Antibody Fv against the E4 A ubiquitin conjugation factor: which substitutions suit this site?

The target is ubiquitin conjugation factor E4 A, from Bilateria; the chain shown may be one domain of it.

Target: MTNIKHNRSTYFFVINTVKIKTHIIAVQQKENDAVYDDAPDEYLDPITSTLMVDPVMLPSSRQIIDRSTIARHLLSDQTDPFNRNPLRMQDVIPQSELKQEIEQWKMSRHRQQS
Starting antibody, heavy chain then light chain: VH: QVQLVQSGAEVKKPGSSVKVSCKASGGTSRFKYLSWVRQAPGQGLEWMGWIARRNGQTNYAQKFQGRVIITADESSNTAYMELNSLKSEDTAVYYCAKEPSLGELSKDGGGGGGIGIWGQGTMVTVSS VL: DIVLTQTPLSLPVSLGDQASISCRSSQSLLHGDFGTFLHWYLQKPGQSPKLLIYKVSNRASGVPDRFSGSGSGTDFTLKISRVEAEDLGVYFCSQDFFSRPGTFGAGTKLELK

Predicted complex (target, then binder):
Amino acid sequence: MTNIKHNRSTYFFVINTVKIKTHIIAVQQKENDAVYDDAPDEYLDPITSTLMVDPVMLPSSRQIIDRSTIARHLLSDQTDPFNRNPLRMQDVIPQSELKQEIEQWKMSRHRQQS
Amino acid sequence: QVQLVQSGAEVKKPGSSVKVSCKASGGTSRFKYLSWVRQAPGQGLEWMGWIARRNGQTNYAQKFQGRVIITADESSNTAYMELNSLKSEDTAVYYCAKEPSLGELSKDGGGGGGIGIWGQGTMVTVSS
Amino acid sequence: DIVLTQTPLSLPVSLGDQASISCRSSQSLLHGDFGTFLHWYLQKPGQSPKLLIYKVSNRASGVPDRFSGSGSGTDFTLKISRVEAEDLGVYFCSQDFFSRPGTFGAGTKLELK
Repeated sequence: MTNIKHNRSTYFFVINTVKIKTHIIAVQQKENDAVYDDAPDEYLDPITSTLMVDPVMLPSSRQIIDRSTIARHLLSDQTDPFNRNPLRMQDVIPQSELKQEIEQWKMSRHRQQS
Repeated sequence: QVQLVQSGAEVKKPGSSVKVSCKASGGTSRFKYLSWVRQAPGQGLEWMGWIARRNGQTNYAQKFQGRVIITADESSNTAYMELNSLKSEDTAVYYCAKEPSLGELSKDGGGGGGIGIWGQGTMVTVSS
Repeated sequence: DIVLTQTPLSLPVSLGDQASISCRSSQSLLHGDFGTFLHWYLQKPGQSPKLLIYKVSNRASGVPDRFSGSGSGTDFTLKISRVEAEDLGVYFCSQDFFSRPGTFGAGTKLELK
């Protein structure tokens, strides 16, 4: 009880920062979906069907999913959603090349639309 | 606008094998996951398995484990379903199907799910 | 495997009737905060199945608003407020999620009396 009171402003700041970051990510994904209705299926998250922002590979199943999606899944179930093997967030493998490929596709789409 | 085009009808003898192809074409999208579903005459839908195009991971229904082999050729955007040791009860229409494209989803739906695009079906008749 | 039980298996109607089809799952189809992965398909005579409703209540593009889906947990319902001739066919409920095999209900044939 007392420790909670002493850290009250720190907990409040952390919680609000996480809420702000989560909201920004959600708004960007929503905007991307509305602008990029023609996105290739391979750039879409397999669970949410939204354009991936930060694709990662799961080490056990080797499936690619957005970091935000697997983070949400791990809050409920600490397993790889594709094969039920144990999974920790620290073990996901960033897909920097795919991330840049998606970003380049977004930019080339804007040029083609002009 | 993506279309799934399957190979033609086949007539097979019991004990043989069949391999049905399914090519995704049209539009700018390629399949990411492809499911195989069959339907015996006058009967319901029966899920057989799926394959991930990128790495070839498969998941088979228990009924077909050991008899079905699903493969994919990433470069040609084509998947194959092979069913071995055919019996008369394997007589069915075999469908390939992919996840919905964004254009098939509701704009208010909060993500996708299910199967969106189905091939035309391939009739496989097994007769003695 | 998750079993989906549809009722009724045959549903005779007159055009303009309200129709209601039930699907019951042997276990919850909820996946965290991603929603419930229960879907409905319509297969018209001589055609491939087509996606009608996904994730319980979301109509696929081009599906008329006379179709609605509802339910939660293990009990789900598809309703057609005013049946038209183009709605005749077999309706299937289905579930999937990537970690387990997809399954289908046995189907409900919507047909004229």

Residues are numbered sequentially along each chain as shown, not by an antibody scheme. The structures here are computed models, and the outcomes are predictions of interface quality with no laboratory binding data behind them.

The site is mostly loops with some helix and strand. One side is acidic, with target Asp37, Asp41, Glu42 and Asp45. The middle is greasier, with target Leu44, Pro46, Ile47 and Phe82. Target Arg72, His73 and Arg84 make the far side basic. In the starting model the heavy chain covers the acidic side and the light chain covers the basic side, with both reaching the middle. Heavy-chain Glu99 sits close to target Asp41, two like charges together.

Each mutant below is built on the current lead, which at first is the starting antibody.

1. The first mutant pairs heavy-chain lysine 32 to tyrosine (CDR-H1) with light-chain serine 99 to glycine (CDR-L3). It is expected to be a weaker binder, so the lead stays. Lys32 packs against target Asp41 and Glu42, and its side chain hydrogen-bonds to the backbone of Leu44. Ser99 hydrogen-bonds to target Arg84 and to the backbone of Pro81. The mutant's own placement is too uncertain to read contacts from. A likely factor is that tyrosine brings no positive charge to an acidic patch, though glycine also removes a polar side chain.

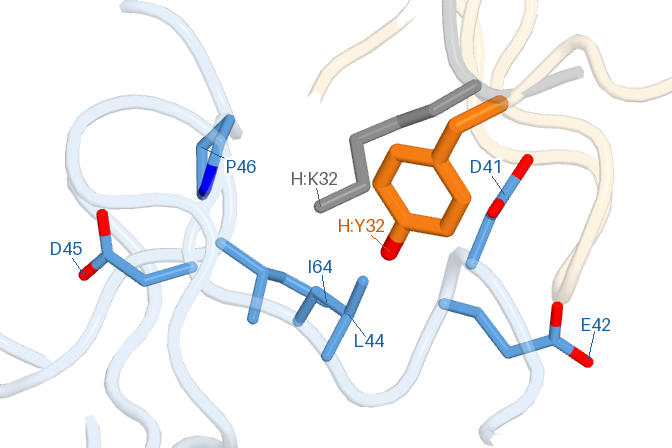
Heavy-chain lysine 32 to tyrosine, with the old side chain in gray, the new one in orange and target residues, including Asp41, Glu42 and Leu44, in blue. Each close-up shows one of several predicted models, with close polar atoms joined by dashes; the description keeps to bonds found in a majority of the models.

2. Next come heavy-chain tyrosine 33 to aspartate (CDR-H1), heavy-chain asparagine 55 to aspartate (CDR-H2) and light-chain phenylalanine 97 to leucine (CDR-L3). Together they are predicted to weaken binding by a large margin, and the lead is unchanged. In the lead, Tyr33 packs on target Pro46 and hydrogen-bonds to Gln63, Asn55 hydrogen-bonds to the backbone of Arg62, and Phe97 packs on Ile47 and Pro81. The new contacts can't be modelled reliably. Swapping an aromatic ring for a charge beside a proline probably hurts, but the three effects can't be separated.

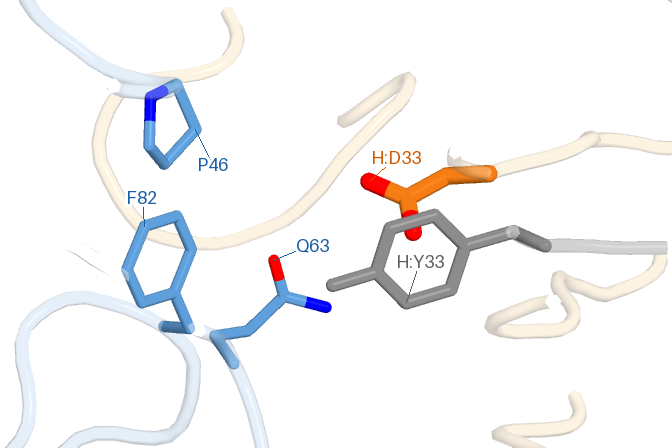
Heavy-chain tyrosine 33 to aspartate, shown with target Pro46, Gln63 and Phe82.

3. Two CDR-H3 substitutions follow: heavy-chain lysine 98 to valine and heavy-chain leucine 102 to valine. A large predicted loss results, and the lead holds. Lys98 forms a salt bridge with target Asp41, while Leu102 packs on Asp37 and Leu44. No trustworthy arrangement emerges for either valine. The plainest inference is that valine at 98 cannot replace the salt bridge; the smaller side chain at 102 may add to the loss.

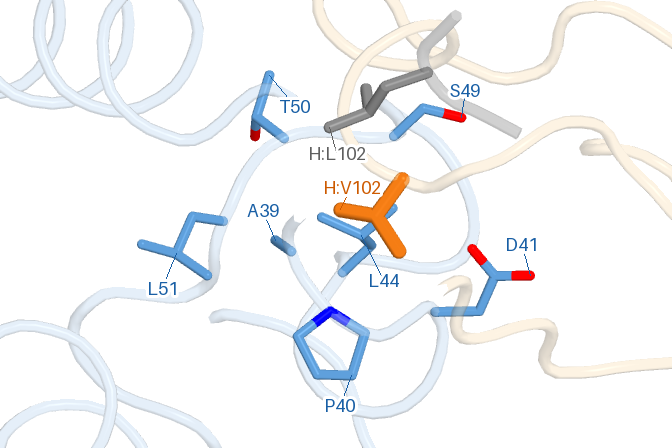
Heavy-chain leucine 102 to valine, laid onto the earlier design's pose, near target Asp41, Leu44 and Ser49.

4. This mutant changes the light chain only: phenylalanine 37 to alanine (CDR-L1) and phenylalanine 98 to arginine (CDR-L3). The pair is predicted to destabilize the complex severely, so neither is kept. Phe98 packs on target Pro46, Ile47 and Phe82, whereas Phe37 has no steady contact with the target. The model gives no dependable view of the replacements. Arginine puts a charge where a greasy ring was buried among greasy neighbors, which is the likelier problem, but alanine 37 is not cleared.

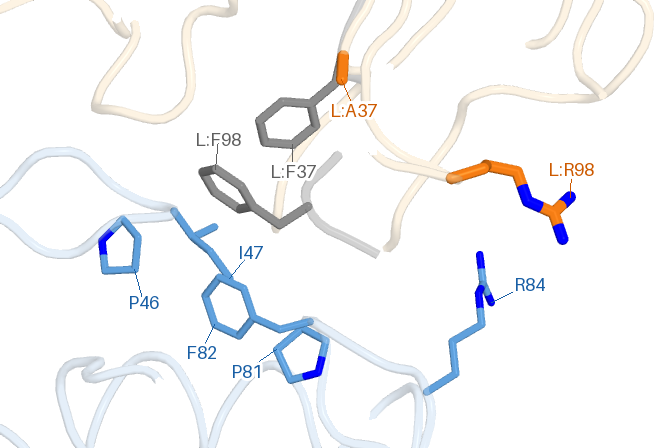
Light-chain phenylalanine 98 to arginine and phenylalanine 37 to alanine, laid onto the earlier design's pose, with target Pro46, Ile47, Phe82 and Arg84.

5. Position 32 comes up again, as heavy-chain lysine 32 to proline, alongside heavy-chain aspartate 108 to glutamate (CDR-H3) and light-chain arginine 100 to glutamine (CDR-L3). Binding is predicted to weaken greatly, and the lead remains. Neither Asp108 nor Arg100 steadily touches the target in the lead, so the lysine is the only one of the three with contacts to lose. Proline has neither its charge nor its hydrogen-bonding side chain. That is suggestive rather than proven, since the mutant's binding mode is unclear.

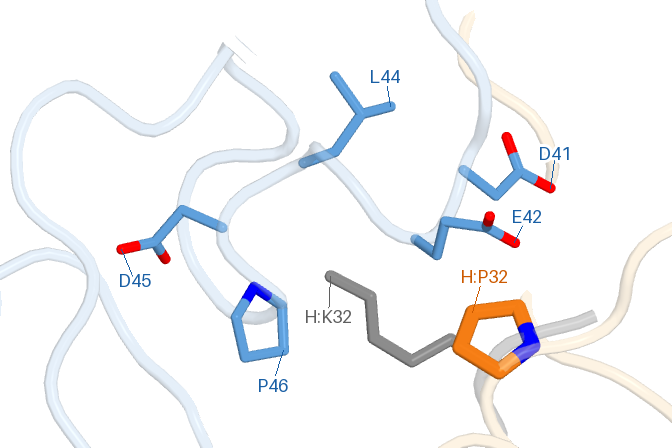
Heavy-chain lysine 32 to proline, shown with target Asp41, Glu42, Leu44 and Pro46.

6. Three heavy-chain substitutions are combined: tyrosine 33 to glutamate (CDR-H1), serine 101 to threonine and leucine 102 to phenylalanine (both CDR-H3). The result is expected to be a far weaker binder, and nothing carries over. Tyr33 again stands to lose its packing on target Pro46 and its hydrogen bond to Gln63. Ser101 only grazes Asp41, and Leu102 rests on Asp37 and Leu44. With no reliable model of the mutant, the best guess is that an acidic side chain at 33 suits this spot poorly, as aspartate may have.

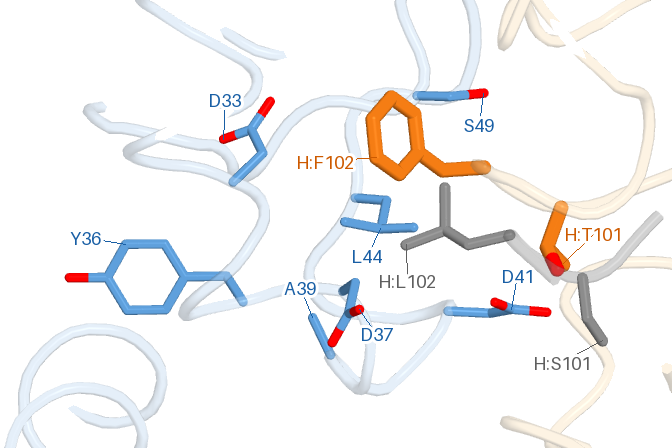
Heavy-chain leucine 102 to phenylalanine and serine 101 to threonine, shown with target Asp37, Asp41, Leu44 and Ser49.

7. Here two CDR-H3 residues become arginine: heavy-chain glutamate 99 and heavy-chain lysine 107. Binding is predicted to strengthen by a large margin, and this mutant becomes the current lead with both arginines. Glu99 had been a like charge beside target Asp41. Arg99 forms a salt bridge with Asp41, packs on Asp41, Leu44 and Pro46, and hydrogen-bonds to the backbones of Asp41, Leu44, Asp45 and Pro46. Arg107 packs on Ala34, where Lys107 had no steady contact. Replacing repulsion with attraction at 99 is the probable main reason, though arginine 107 is never tested alone.

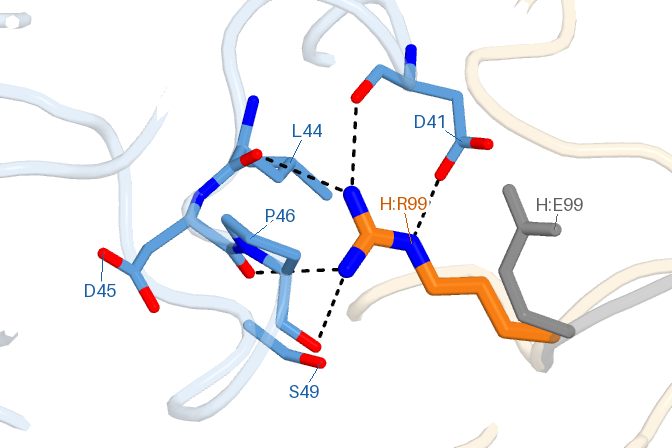
Heavy-chain glutamate 99 to arginine, shown with target Asp41, Leu44, Asp45, Pro46 and Ser49.

8. On the new lead, heavy-chain glutamine 57 becomes asparagine (CDR-H2), heavy-chain leucine 102 becomes proline and light-chain arginine 100 becomes glutamine. Predicted binding is essentially level, so the lead stays put. Asn57 gains a hydrogen bond to the backbone of target Ser61, and Pro102 keeps the packing on Asp37 and Leu44. Gln100 no longer places a positive charge near Arg84. Arg99 stops packing on Asp41 but gains a hydrogen bond to Ser49. These gains and losses may roughly cancel.

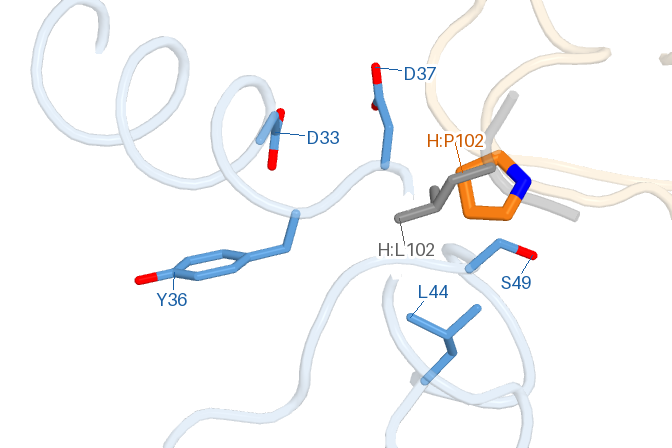
Heavy-chain leucine 102 to proline, shown with target Tyr36, Asp37, Leu44 and Ser49.

9. Now heavy-chain tryptophan 50 to serine and arginine 53 to aspartate (both CDR-H2) join light-chain phenylalanine 98 to tyrosine. The trio is predicted to destabilize the complex strongly; the lead is retained. Arg53 had a salt bridge with target Glu42, and Asp53 has no steady contact. Tyr98 still packs on Pro46 and Phe82 but loses Ile47. Trp50 merely brushed Gln63. Reversing the charge at 53 opposite an acidic residue is a sensible suspect, but not an isolated one.

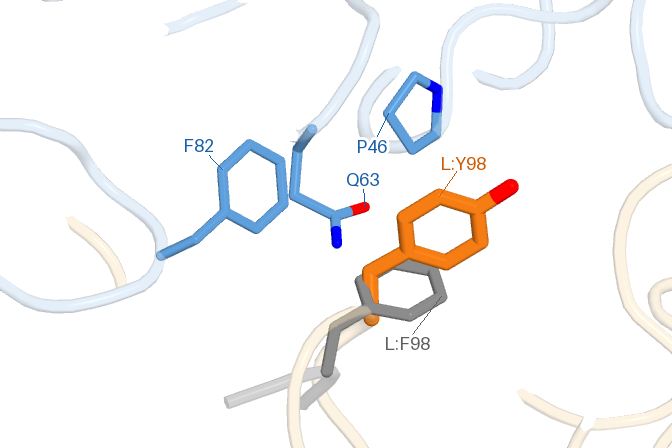
Light-chain phenylalanine 98 to tyrosine, with the old binder laid onto the new pose, near target Pro46, Gln63 and Phe82.

10. Heavy-chain arginine 99 to serine and glycine 112 to leucine (both CDR-H3) are tried with light-chain phenylalanine 37 to tyrosine. A steep predicted loss follows, leaving the lead as it was. Ser99 makes no steady contact, so the salt bridge with target Asp41 and all the other Arg99 contacts vanish. Leu112 loses a backbone-to-backbone hydrogen bond with Thr48, while neighboring Gly111 gains one with Ile47. Serine is short and uncharged, which plausibly accounts for much of the damage.

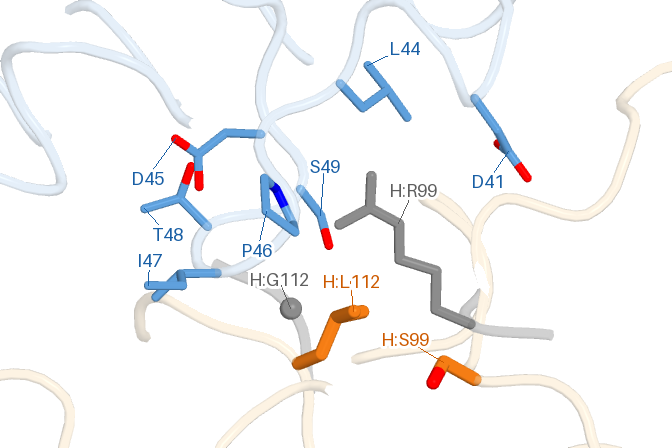
Heavy-chain arginine 99 to serine and glycine 112 to leucine, shown with target Asp41, Leu44, Pro46 and Thr48.

11. This mutant carries heavy-chain lysine 32 to histidine, heavy-chain glycine 103 to arginine (CDR-H3) and light-chain phenylalanine 34 to leucine (CDR-L1). It is expected to bind about as well as the lead, which is kept. His32 still packs on target Asp41 and Glu42 but loses the side-chain hydrogen bonds to the backbones of Leu44 and Ile64. Arg103 adds a salt bridge with Asp37. Leu34 keeps Thr69, Arg72 and His73 but gives up Ile47 and Thr48. Arg99 also loses some contacts, so the new salt bridge may only be offsetting losses.

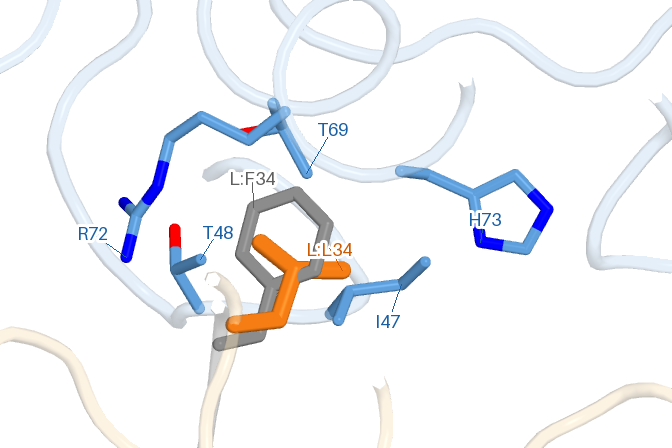
Light-chain phenylalanine 34 to leucine, shown with target Ile47, Thr48, Thr69, Arg72 and His73.

12. Two light-chain substitutions are next: phenylalanine 34 to threonine and arginine 100 to aspartate. No real change in binding is predicted, and the lead survives. Thr34 packs only on target Arg72 and His73, fewer residues than Phe34 reached. Asp100 turns a like-charge approach to Arg84 into a salt bridge. Meanwhile heavy-chain Arg99 loses its salt bridge with Asp41. A gain on the basic side may be paying for losses elsewhere.

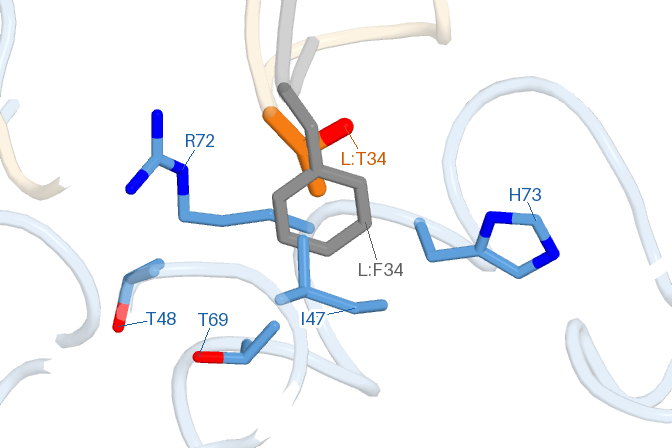
Light-chain phenylalanine 34 to threonine, shown with target Ile47, Thr48, Thr69, Arg72 and His73.

13. All three substitutions are aromatic and in the heavy chain: phenylalanine 31 to tyrosine (CDR-H1), arginine 99 to tryptophan and leucine 102 to tryptophan. The mutant is expected to be a weaker binder, so the lead stands. Neither new tryptophan holds a steady contact with the target, which costs the Arg99 network and the Leu102 packing on Asp37 and Leu44. Position 31 only skims Asp41 before and after. Tryptophan lacks the positive charge that pairs arginine 99 with Asp41, a reasonable partial explanation.

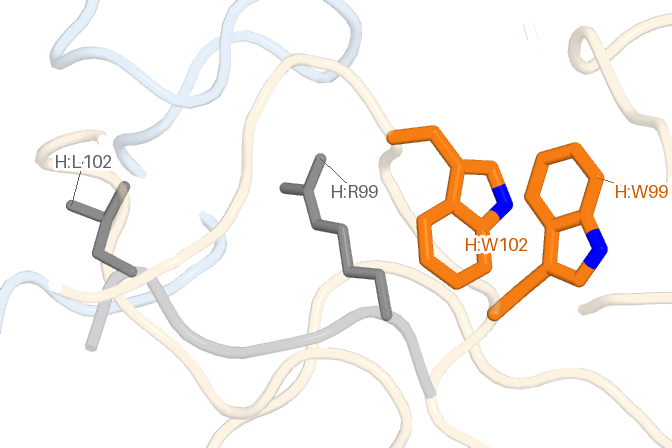
Heavy-chain leucine 102 to tryptophan and arginine 99 to tryptophan, with the old binder laid onto the new pose and no target residue close enough to be drawn.

14. Heavy-chain tryptophan 50 to valine is combined with heavy-chain leucine 102 to glutamate. Binding is predicted to weaken heavily, and the lead is not replaced. Glu102 packs on target Leu44 and Ser49 but no longer on Asp37. Tyr33 loses Pro46, and Arg99 loses its packing on Asp41 and its hydrogen bond to that residue's backbone. A negative side chain near an acidic patch is likely unwelcome. Valine 50 may matter too, although Trp50 has little contact to lose.

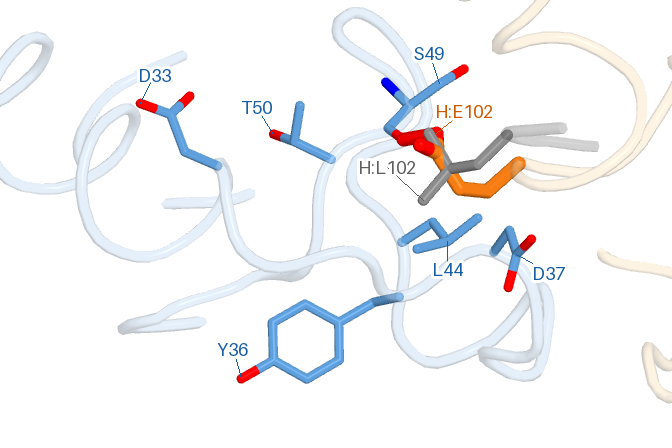
Heavy-chain leucine 102 to glutamate, shown with target Tyr36, Asp37, Leu44 and Ser49.

15. Three CDR-H3 residues change in the heavy chain: arginine 99 to alanine, leucine 105 to alanine and arginine 107 to glutamate. The predicted loss is large, and the lead is untouched. Ala99 has no steady contact, so every Arg99 interaction goes. Glu107 only grazes target Lys30 instead of packing on Ala34, and Leu105 had merely brushed Ser49. Losing the charge and reach of arginine 99 fits the result best, with the other two unresolved.

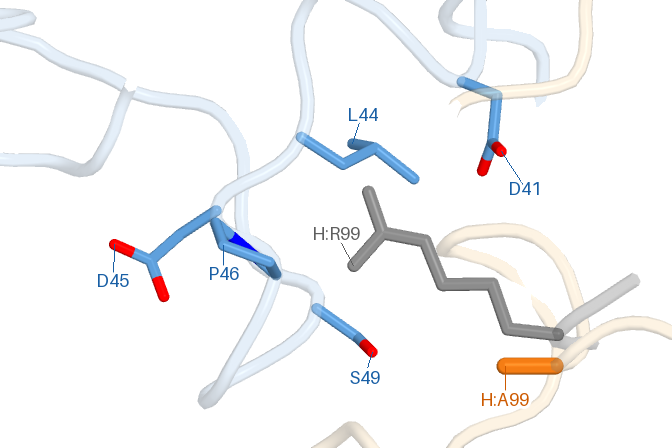
Heavy-chain arginine 99 to alanine, shown with target Asp41, Leu44, Asp45, Pro46 and Ser49.

16. The set here is heavy-chain tryptophan 50 to alanine, heavy-chain asparagine 59 to glycine (CDR-H2) and light-chain phenylalanine 37 to valine. The complex is predicted to be greatly destabilized, and the lead remains in place. The whole binder shifts on the target. Lys32 and Arg53 both gain salt bridges with target Asp41, yet Lys32 loses its hydrogen bonds to the backbones of Leu44 and Ile64. None of the three replaced residues had more than a glancing contact, so direct contacts don't explain the size of the drop.

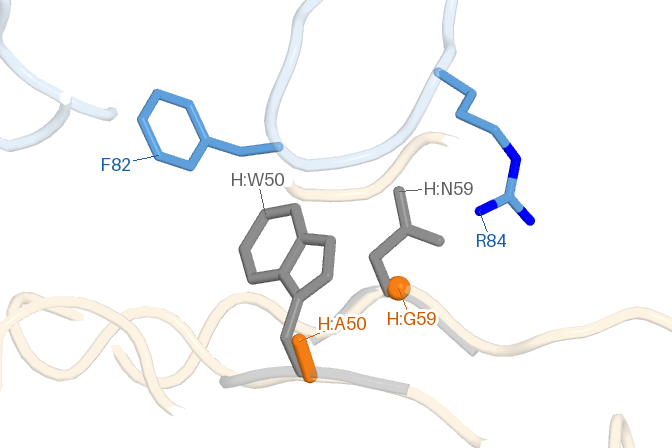
Heavy-chain tryptophan 50 to alanine and asparagine 59 to glycine, with the old binder laid onto the new pose, near target Phe82 and Arg84.

17. The last mutant has three CDR-H3 substitutions in the heavy chain: glycine 103 to serine, glutamate 104 to glutamine and isoleucine 115 to leucine. It shows a clear predicted gain and becomes the current lead, carrying all three. Ser103 touches target Asp37 as lightly as Gly103 did, and positions 104 and 115 have no steady contact before or after. Arg99 even stops packing on Asp41, and light-chain Phe97 stops packing on Pro81. The contacts therefore don't explain the improvement.

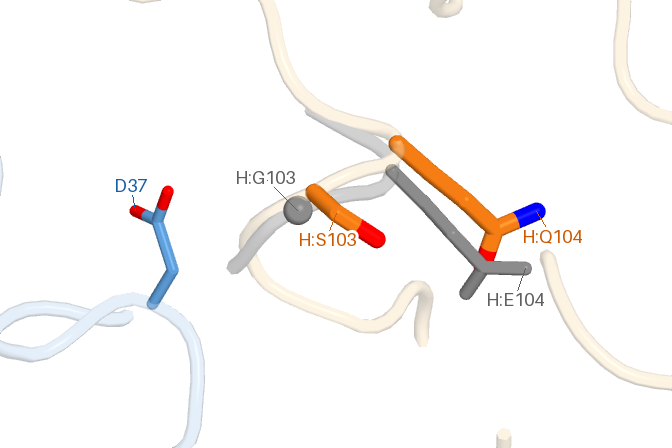
Heavy-chain glycine 103 to serine and glutamate 104 to glutamine, shown with target Asp37.

The overall best is this last mutant, with arginine at heavy-chain 99 and 107, serine at 103, glutamine at 104 and leucine at 115. It is predicted to bind far more strongly than the starting antibody.

Final antibody, heavy chain then light chain: VH: QVQLVQSGAEVKKPGSSVKVSCKASGGTSRFKYLSWVRQAPGQGLEWMGWIARRNGQTNYAQKFQGRVIITADESSNTAYMELNSLKSEDTAVYYCAKRPSLSQLSRDGGGGGGLGIWGQGTMVTVSS VL: DIVLTQTPLSLPVSLGDQASISCRSSQSLLHGDFGTFLHWYLQKPGQSPKLLIYKVSNRASGVPDRFSGSGSGTDFTLKISRVEAEDLGVYFCSQDFFSRPGTFGAGTKLELK

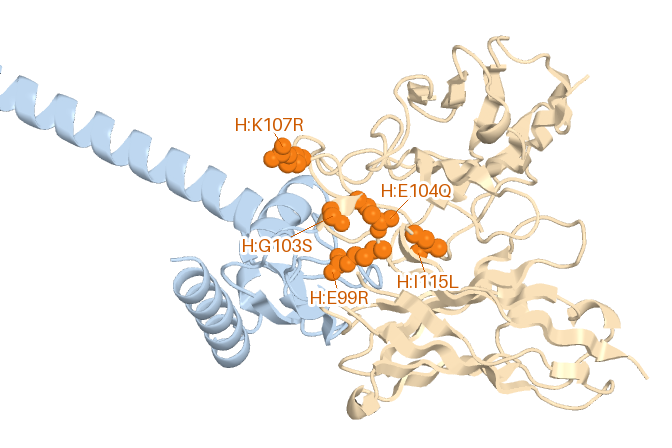
The whole final complex, with the target in pale blue, the binder in pale orange and the side chains that differ from the start as orange spheres.

So what does this target want from a binder? The predictions favor positive charge facing the acidic side. Heavy-chain arginine 99 is the centerpiece: serine, tryptophan and alanine there all come with losses, though always alongside other substitutions. Heavy-chain Lys98 and Arg53 also pair with target acids. At 32, lysine is the safest choice; histidine appears in a mutant that breaks even, tyrosine and proline in ones that lose.

The middle favors greasy or aromatic side chains: heavy-chain Tyr33 and light-chain Phe97 and Phe98. Avoid acids at 33 and arginine at light-chain 98; even tyrosine at 98 sits in a losing set. Heavy-chain 102 favors leucine, with proline possibly tolerated. Light-chain 34 looks more forgiving, as leucine and threonine both appear in break-even mutants. Light-chain 100 can apparently be glutamine or aspartate, given suitable partners.

Finally, leave heavy-chain Trp50 and light-chain Phe37 alone. Every mutant that changes either is predicted to lose badly, despite their scant contact with the target, and none tests them singly.